Client: The target is a Streptomyces SMI1/KNR4 family protein, possibly a single domain: MTFPGDFRELSDAYGAITINEHLYLLHPSGNSEGSLGEKIEGDIALWKDLDEEDLPTVGTAPGELLPISGAITGESVFLHVPVSSSERWRVGVYQSDCAEYVEYDMTFTDWLLAYLRGEDVTVCRDMRPALPFYTRR

The starting nanobody, numbered sequentially, is: QVQLVESGGGLVQAGGSLRLSCAASGSISSFHVIGWYRQAPGKQRELVAAILNNINTLYADSVKGRFTLSRDNAKNTVYLQMNSLKPEDTAVYYCNVILGRSYWGQGTQVTVSS

This is the structural model for those sequences.
Amino acid sequence: MTFPGDFRELSDAYGAITINEHLYLLHPSGNSEGSLGEKIEGDIALWKDLDEEDLPTVGTAPGELLPISGAITGESVFLHVPVSSSERWRVGVYQSDCAEYVEYDMTFTDWLLAYLRGEDVTVCRDMRPALPFYTRR
Amino acid sequence: QVQLVESGGGLVQAGGSLRLSCAASGSISSFHVIGWYRQAPGKQRELVAAILNNINTLYADSVKGRFTLSRDNAKNTVYLQMNSLKPEDTAVYYCNVILGRSYWGQGTQVTVSS
């Protein structure tokens, strides 16, 4: 299974973490019997069983969505596998509660920085909680 | 498909305790998020407690020290132990699991009388 270098470096350095008490990265919980690849393949199988109409195909092949993160508010975060070597990895965000999927032409690191700055890089703003949802805005 | 069945709600006096249960039709060991939300009439739904990525448990500030979230993977059941209940805890409590999709139970009413 292939990943962009920026995501691999973050996953290797931090493992299974929760960011801003909201966003989590997929990772084996440190139970060491699984690998990152095995965890992601399990999630791919789950998404295929769900058969979501509003979501492009989840998987590892070119043009498919690779699950790598999510949020407690129900967002799922994917890396869109490039169709060709001339295209870059993109970030996709899906929220099943509002059946909406949006892609961002960003690397994972750039997307994560936008998220931390409070930029609008998640979907389904109608599901945002009343203040404070996080310990901050 | 995941089905969630809540139980354990009811009427209790302030200072009392209740234990909510949420039974899932599938394995809960693979869920990304397992937790409880609540909604009082006229208010937005708010997070009460959640287990994230099987490594962190988060609690709303208003329930820290009074509520305890736990799970029994063998029974595919999540529990919310609610102690020292206050009238402000009155709400419908919803079990929520995220396994790709977000799944919600139908809710169980908790009423805390003064």
């Amino acid at each position: 299974m292939t990943f962009p270098g920026d995501f691999r470096e973050l996953s290797d350095a931090y493992g299974a973490i929760t960011i801003n008490e909201h966003l989590y990265l997929l990772h084996p919980s440190g139970n060491s019997e699984g690998s990152l690849g095995e965890k992601i393949e399990g999630d791919i199988a789950l998404w295929k069983d769900l058969d979501e109409e509003d979501l492009p195909t989840v998987g590892t092949a070119p043009g498919e969505l690779l699950p790598i993160s999510g949020a407690i508010t129900g967002e799922s975060v994917f890396l869109h596998v490039p169709v060709s070597s001339s295209e870059r990895w993109r970030v996709g965000v899906y929220q099943s509660d509002c059946a909406e999927y949006v892609e961002y032409d960003m690397t994972f690191t750039d997307w994560l920085l936008a998220y931390l700055r409070g930029e609008d890089v998640t979907v389904c703003r109608d599901m945002r909680p009343a203040l404070p949802f996080y310990t901050r805005r | 498909q995941v089905q969630l069945v809540e139980s354990g709600g009811g009427l209790v006096q302030a200072g009392g305790s209740l234990r909510l249960s949420c039974a899932a039709s599938g394995s809960i060991s693979s869920f990304h998020v397992i937790g409880w939300y609540r909604q009082a009439p006229g208010k937005q739904r708010e997070l009460v407690a959640a287990i994230l990525n099987n490594i962190n448990t988060l609690y709303a500030d208003s329930v820290k020290g009074r509520f305890t979230l736990s799970r029994d993977n063998a029974k595919n059941t999540v529990y919310l132990q609610m102690n020292s209940l206050k009238p402000e805890d009155t709400a419908v409590y919803y079990c929520n699991v995220i396994l790709g999709r977000s799944y919600w139970g139908q809710g169980t009413q908790v009423t805390v009388s003064s």

Consultant: Every structure and outcome here is a computed prediction, not a laboratory measurement.

Client: The first trial makes Ile98Ser, Leu99Tyr and Tyr103Val in the binder's CDR3. The original residues touch target Ile72, Leu46 and, faintly, Leu50, respectively. Predicted gain, loss or no change?

Consultant: A large loss, with no reliable pose. Shrinking two side chains may strip away hydrophobic contact, though no substitution can be blamed individually.

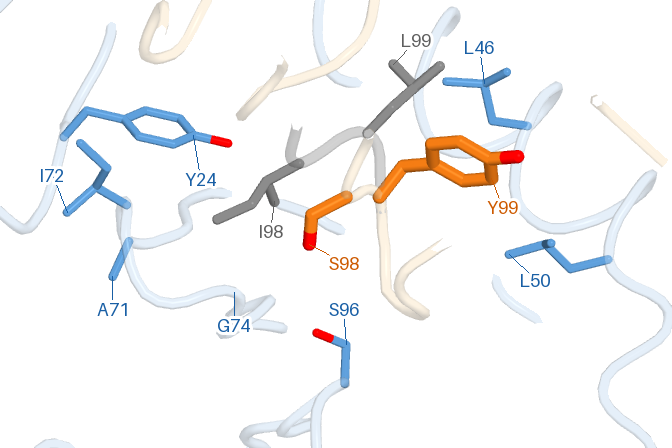
Leu99Tyr and Ile98Ser near target Leu46 and Ile72, with old side chains gray, new ones orange and target residues blue. Throughout, dashed lines are the polar contacts of just the one model drawn; a bond that most other predictions lack is treated as absent in the text.

Client: Next come Ser30Phe in CDR1, Leu99Ile and Arg101Leu. Ser30 grazes target Lys39, Leu99 meets Leu46, and Arg101 lies against Leu50 and Ser96 while forming a salt bridge with Glu52. Is predicted binding weaker or stronger?

Consultant: Much weaker, and the placement is uncertain. Leucine cannot form that salt bridge, which is one possible cause.

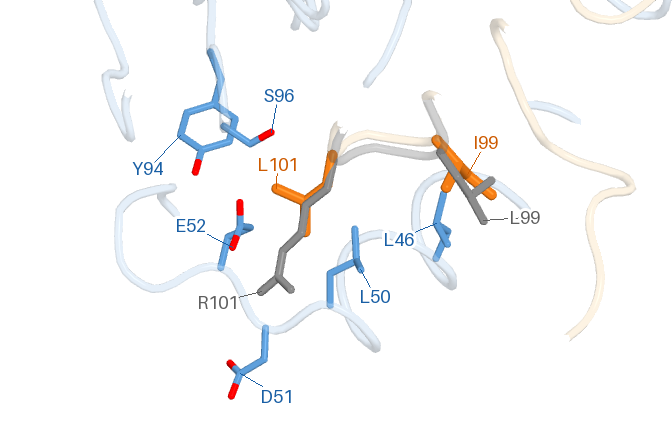
Arg101Leu and Leu99Ile laid onto the earlier pose, near target Leu46, Leu50 and Glu52.

Client: Binder Asn56, in CDR2, hydrogen-bonds to target Thr18, and Tyr103 brushes target Leu50. What do Asn56Glu and Tyr103Trp do to modelled binding?

Consultant: It strengthens, making this the working design. The pose shifts: Glu56 keeps the bond, Trp103 rests against Leu50, and binder Trp104 gains a hydrogen bond to target Asp97. The larger ring may cover the leucine better, but either substitution could be responsible.

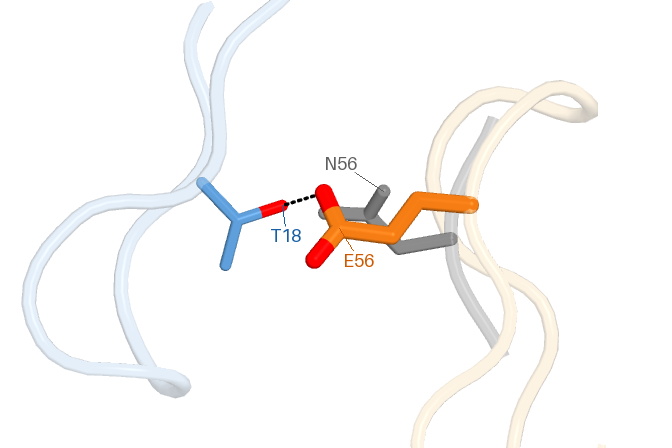
Asn56Glu beside target Thr18.

Client: Would Val33Ile, Gly100Pro and Arg101Lys together outcompete the working design? Val33, in CDR1, touches target Tyr24 and Ile72, Gly100's backbone bonds to target Ser76, and Arg101 pairs with target Glu52.

Consultant: No, the variant is predicted to lose badly, with no dependable pose. Proline restricts the backbone and lacks an amide hydrogen, so it may disrupt the loop, though it isn't tested alone.

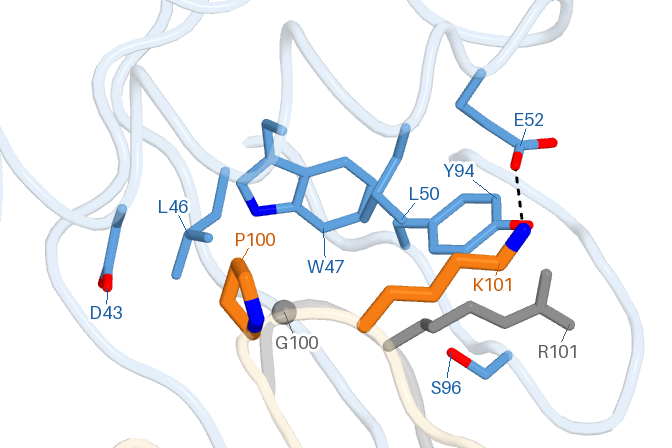
Gly100Pro and Arg101Lys near target Leu46, Trp47 and Glu52.

Client: Now Leu58His, Arg101Phe and Ser102Ala. Leu58, in CDR2, leans on target Glu21, Arg101 holds its salt bridge, and Ser102's backbone bonds to target Ser96. Is a gain or a loss expected?

Consultant: A heavy loss, again without a credible pose. Removing the positive charge opposite Glu52 may contribute.

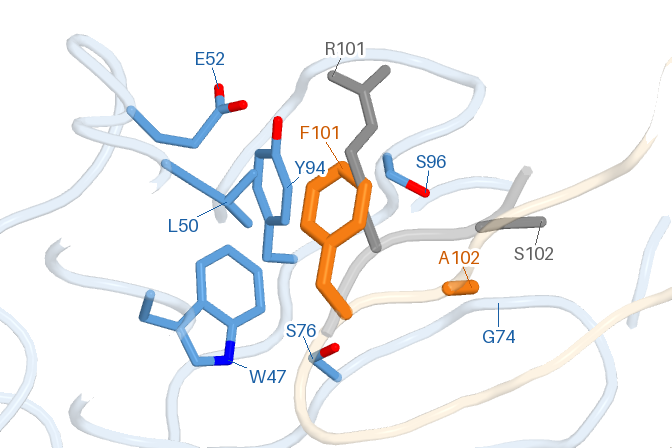
Arg101Phe and Ser102Ala near target Glu52 and Ser96.

Client: Take Asn53Met in CDR2, with Asn96Ser and Leu99Tyr in CDR3. The old residues contact target Tyr24, Ile72 (only just) and Leu46, respectively. Weaker or stronger in the model?

Consultant: Stronger, and all three are carried forward. Met53 reaches both Tyr24 and Leu26 on the target, Tyr99 stays on Leu46, and binder Ser96 makes no lasting contact. Flexible, nonpolar methionine plausibly suits that patch. The gain comes despite binder Asp61 approaching the similarly charged target Glu21, and binder His32 and Val33 each losing a contact.

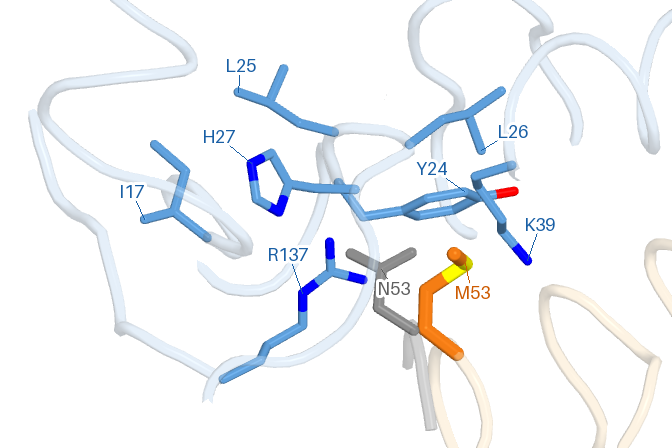
Asn53Met near target Tyr24 and Leu26.

Client: Val33 now touches target Tyr24, and Ile55 in CDR2 touches target Ser29. How do Val33Ile and Ile55Asn affect predicted binding?

Consultant: It weakens. Ile33 adds target Ile72, but Asn55 finds no steady partner. The pose shifts, binder Leu52 leaves Tyr24 and Ile72, and Glu56 loses its bond to Thr18. A loosened CDR2 may outweigh the added contacts.

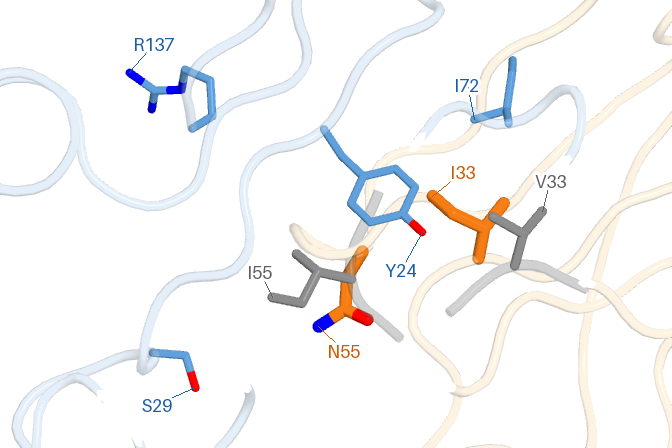
Val33Ile and Ile55Asn near target Tyr24, Ser29 and Ile72.

Client: Would Arg101His alone beat the working design? The arginine pairs with target Glu52 and touches target Ser96.

Consultant: No, it is expected to lose. His101 lies against target Leu50, Glu52 and Ser96, but the salt bridge is gone. Histidine is shorter and mostly neutral, so this suggests that packing cannot replace the charge pair.

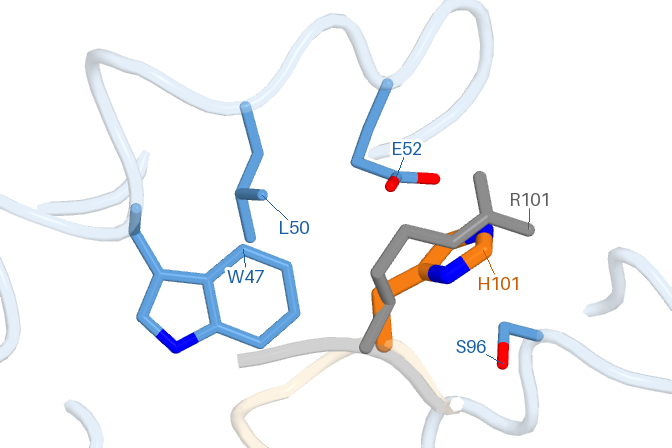
Arg101His near target Leu50, Glu52 and Ser96.

Client: Next are Leu58Phe, where the leucine meets target Glu21, and Gly100Gln, where the glycine bonds to target Ser76. Computed gain, loss or no change?

Consultant: A large loss, with no trustworthy placement. Both add bulk, and either could crowd the interface.

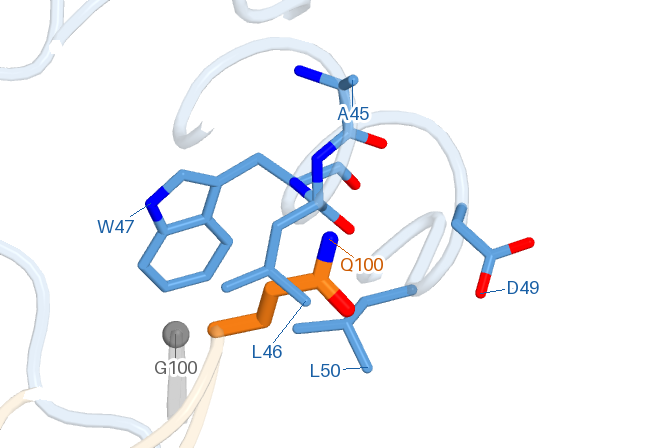
Gly100Gln laid onto the earlier pose, near target Leu46, Trp47 and Leu50.

Client: Tyr99Leu restores the original residue where tyrosine sits against target Leu46. Is binding predicted to be weaker or stronger?

Consultant: Far weaker. Leu99 still touches Leu46, but the pose shifts, binder Leu52 and Ile98 leave target Ile72, and Trp104 loses its bond to Asp97. This isolates tyrosine's value in the working design, perhaps as a broad ring that steadies CDR3. It also suggests that the first trial's loss owes more to the other two substitutions.

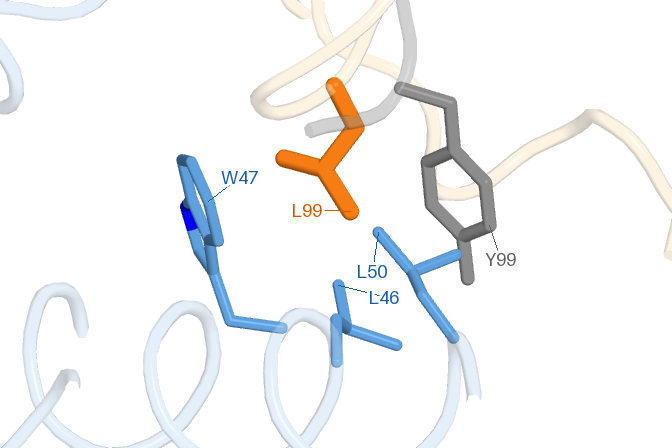
Tyr99Leu near target Leu46, Trp47 and Leu50.

Client: Consider Val33Ala, Met53Asn and Arg101Lys. Val33 and Met53 share target Tyr24, Met53 also reaches Leu26, and Arg101 pairs with Glu52. What happens to computed binding?

Consultant: It becomes weaker. In a shifted pose, Ala33 trades Tyr24 for Ile72, Asn53 keeps only Tyr24, and Lys101 touches Leu50 without a salt bridge. Binder His32 also loses its bond to target Asp43. Keeping a positive charge evidently doesn't guarantee the pairing, but the causes can't be separated.

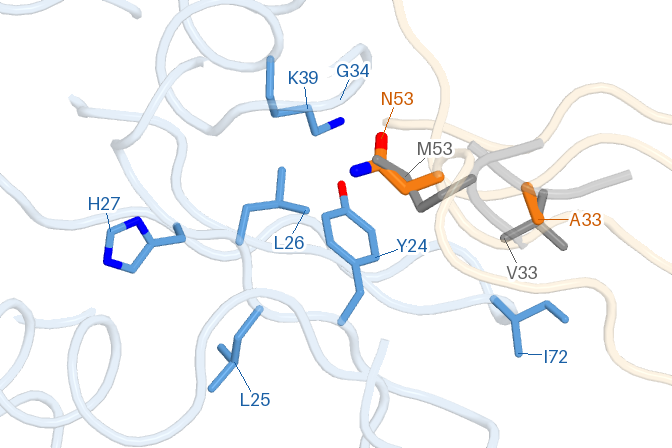
Met53Asn and Val33Ala near target Tyr24, Leu26 and Ile72.

Client: His32, in CDR1, rests on target Tyr24 and hydrogen-bonds to Asp43. Would His32Phe outcompete the working design?

Consultant: No, the prediction goes against it. The binder adopts a different pose, with Phe32 among target Tyr14, Ile17, Ile19, Leu112 and Leu116. Phenylalanine cannot make the bond to Asp43, which may help fix the original orientation.

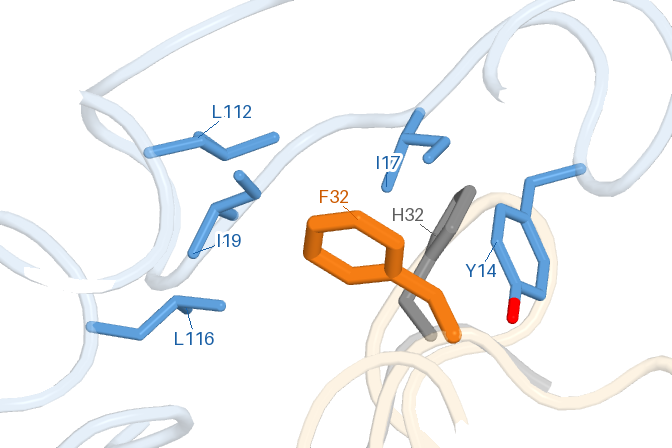
His32Phe, with the old binder laid onto the new pose, near target Tyr14, Ile17 and Leu112.

Client: What about Met53Phe, where methionine spans target Tyr24 and Leu26: a modelled gain or loss?

Consultant: A steep loss, with no convincing pose. Since asparagine and methionine both fit here, the rigid ring is probably too bulky.

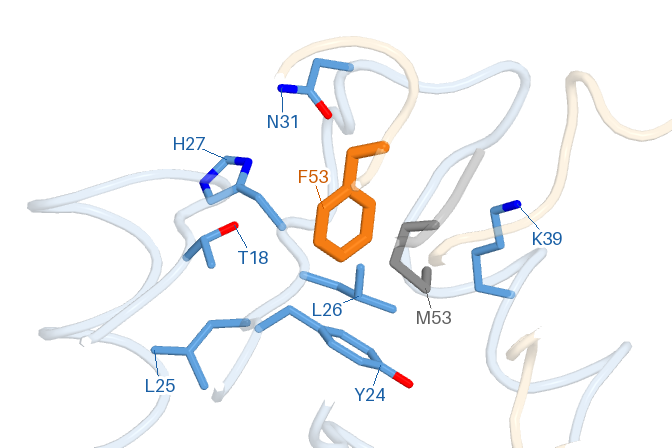
Met53Phe near target Tyr24 and Leu26.

Client: Gly100Ser adds a small side chain where the backbone bonds to target Ser76. Should we expect weaker or stronger binding?

Consultant: Much weaker, and no pose is reliable. Along with the proline and glutamine variants, this suggests that the loop needs glycine's backbone freedom or has no room for a side chain.

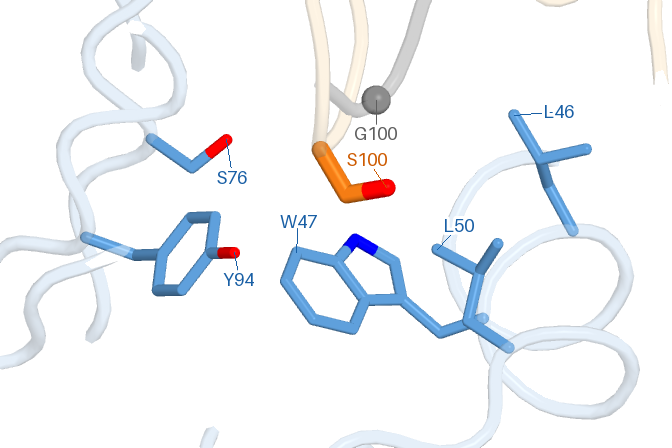
Gly100Ser near target Trp47 and Ser76.

Client: Now Ile55Val, Leu58Phe and Ser102Asn, whose old residues contact target Ser29, Glu21 and Ser96, respectively. What is the predicted effect on binding?

Consultant: It weakens greatly. Asn102 still bonds to Ser96, but the pose shifts, taking Val55 to target Glu33 and Phe58 to Ile72. Binder His32 and Val33 leave Tyr24, and framework Tyr37 loses its bond to Ile72's backbone. The new contacts seem a poor trade for those.

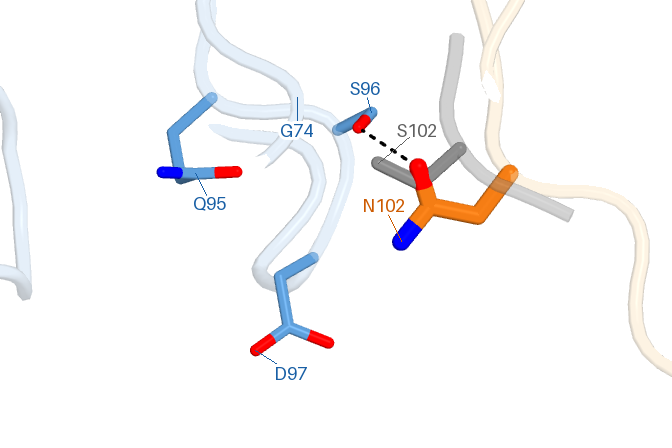
Ser102Asn near target Ser96 and Asp97.

Client: Binder Leu52, in CDR2, touches target Thr18, Tyr24 and Ile72. Would Leu52Ile outcompete the working design?

Consultant: Yes, it is predicted to, and it is kept. Ile52 retains only Tyr24, while binder His32 gains target Leu26, Glu56 gains Ile17, and a few other contacts lapse. The contacts don't clearly explain the improvement, though branching nearer the backbone may settle the loop.

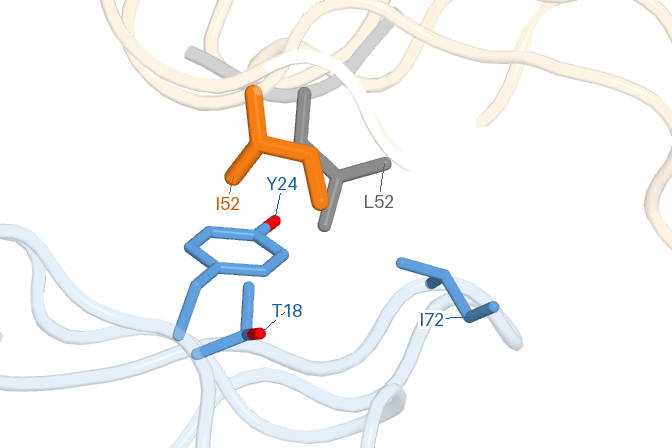
Leu52Ile near target Thr18, Tyr24 and Ile72.

Client: Which design is best overall?

Consultant: That last one, carrying Leu52Ile, Asn53Met, Asn56Glu, Asn96Ser, Leu99Tyr and Tyr103Trp. It is predicted to bind far better than the start, through a confidently modelled interface: QVQLVESGGGLVQAGGSLRLSCAASGSISSFHVIGWYRQAPGKQRELVAAIIMNIETLYADSVKGRFTLSRDNAKNTVYLQMNSLKPEDTAVYYCSVIYGRSWWGQGTQVTVSS

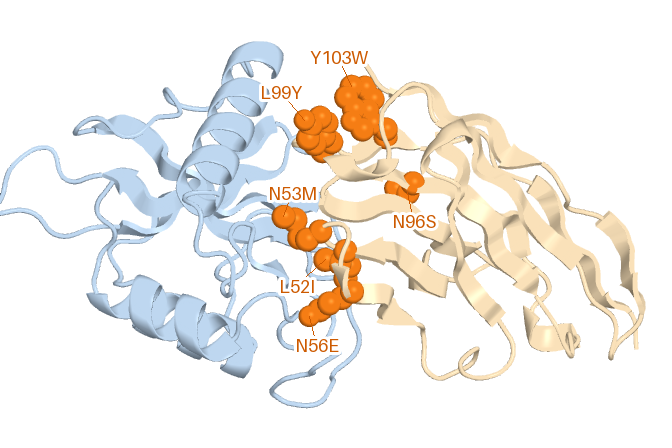
The final complex, with the target pale blue, the binder pale orange and the substituted side chains as orange spheres.

Client: So what does this target want from a binder?

Consultant: The predictions favor nonpolar packing held in place by a few polar bonds. Around target Tyr24 and Leu26, they favor the binder's Val33, Ile52 and flexible Met53, with His32 also bonding to target Asp43. Target Ile72 takes hydrophobic contact from binder Leu47 and Ile98, plus a backbone bond from Tyr37, and binder Glu56 bonds to the backbone of target Thr18. In CDR3, they favor a broad ring, Tyr99, on target Leu46, glycine at 100, and the long, charged Arg101 opposite target Glu52.

They argue against any side chain at binder position 100, replacing Arg101, returning to leucine at 99, and phenylalanine at 32 or 53. Rings at 58 also fare badly, though only in combinations. Extra contacts are no reason to keep a substitution, since several variants gain some and still lose in predicted binding.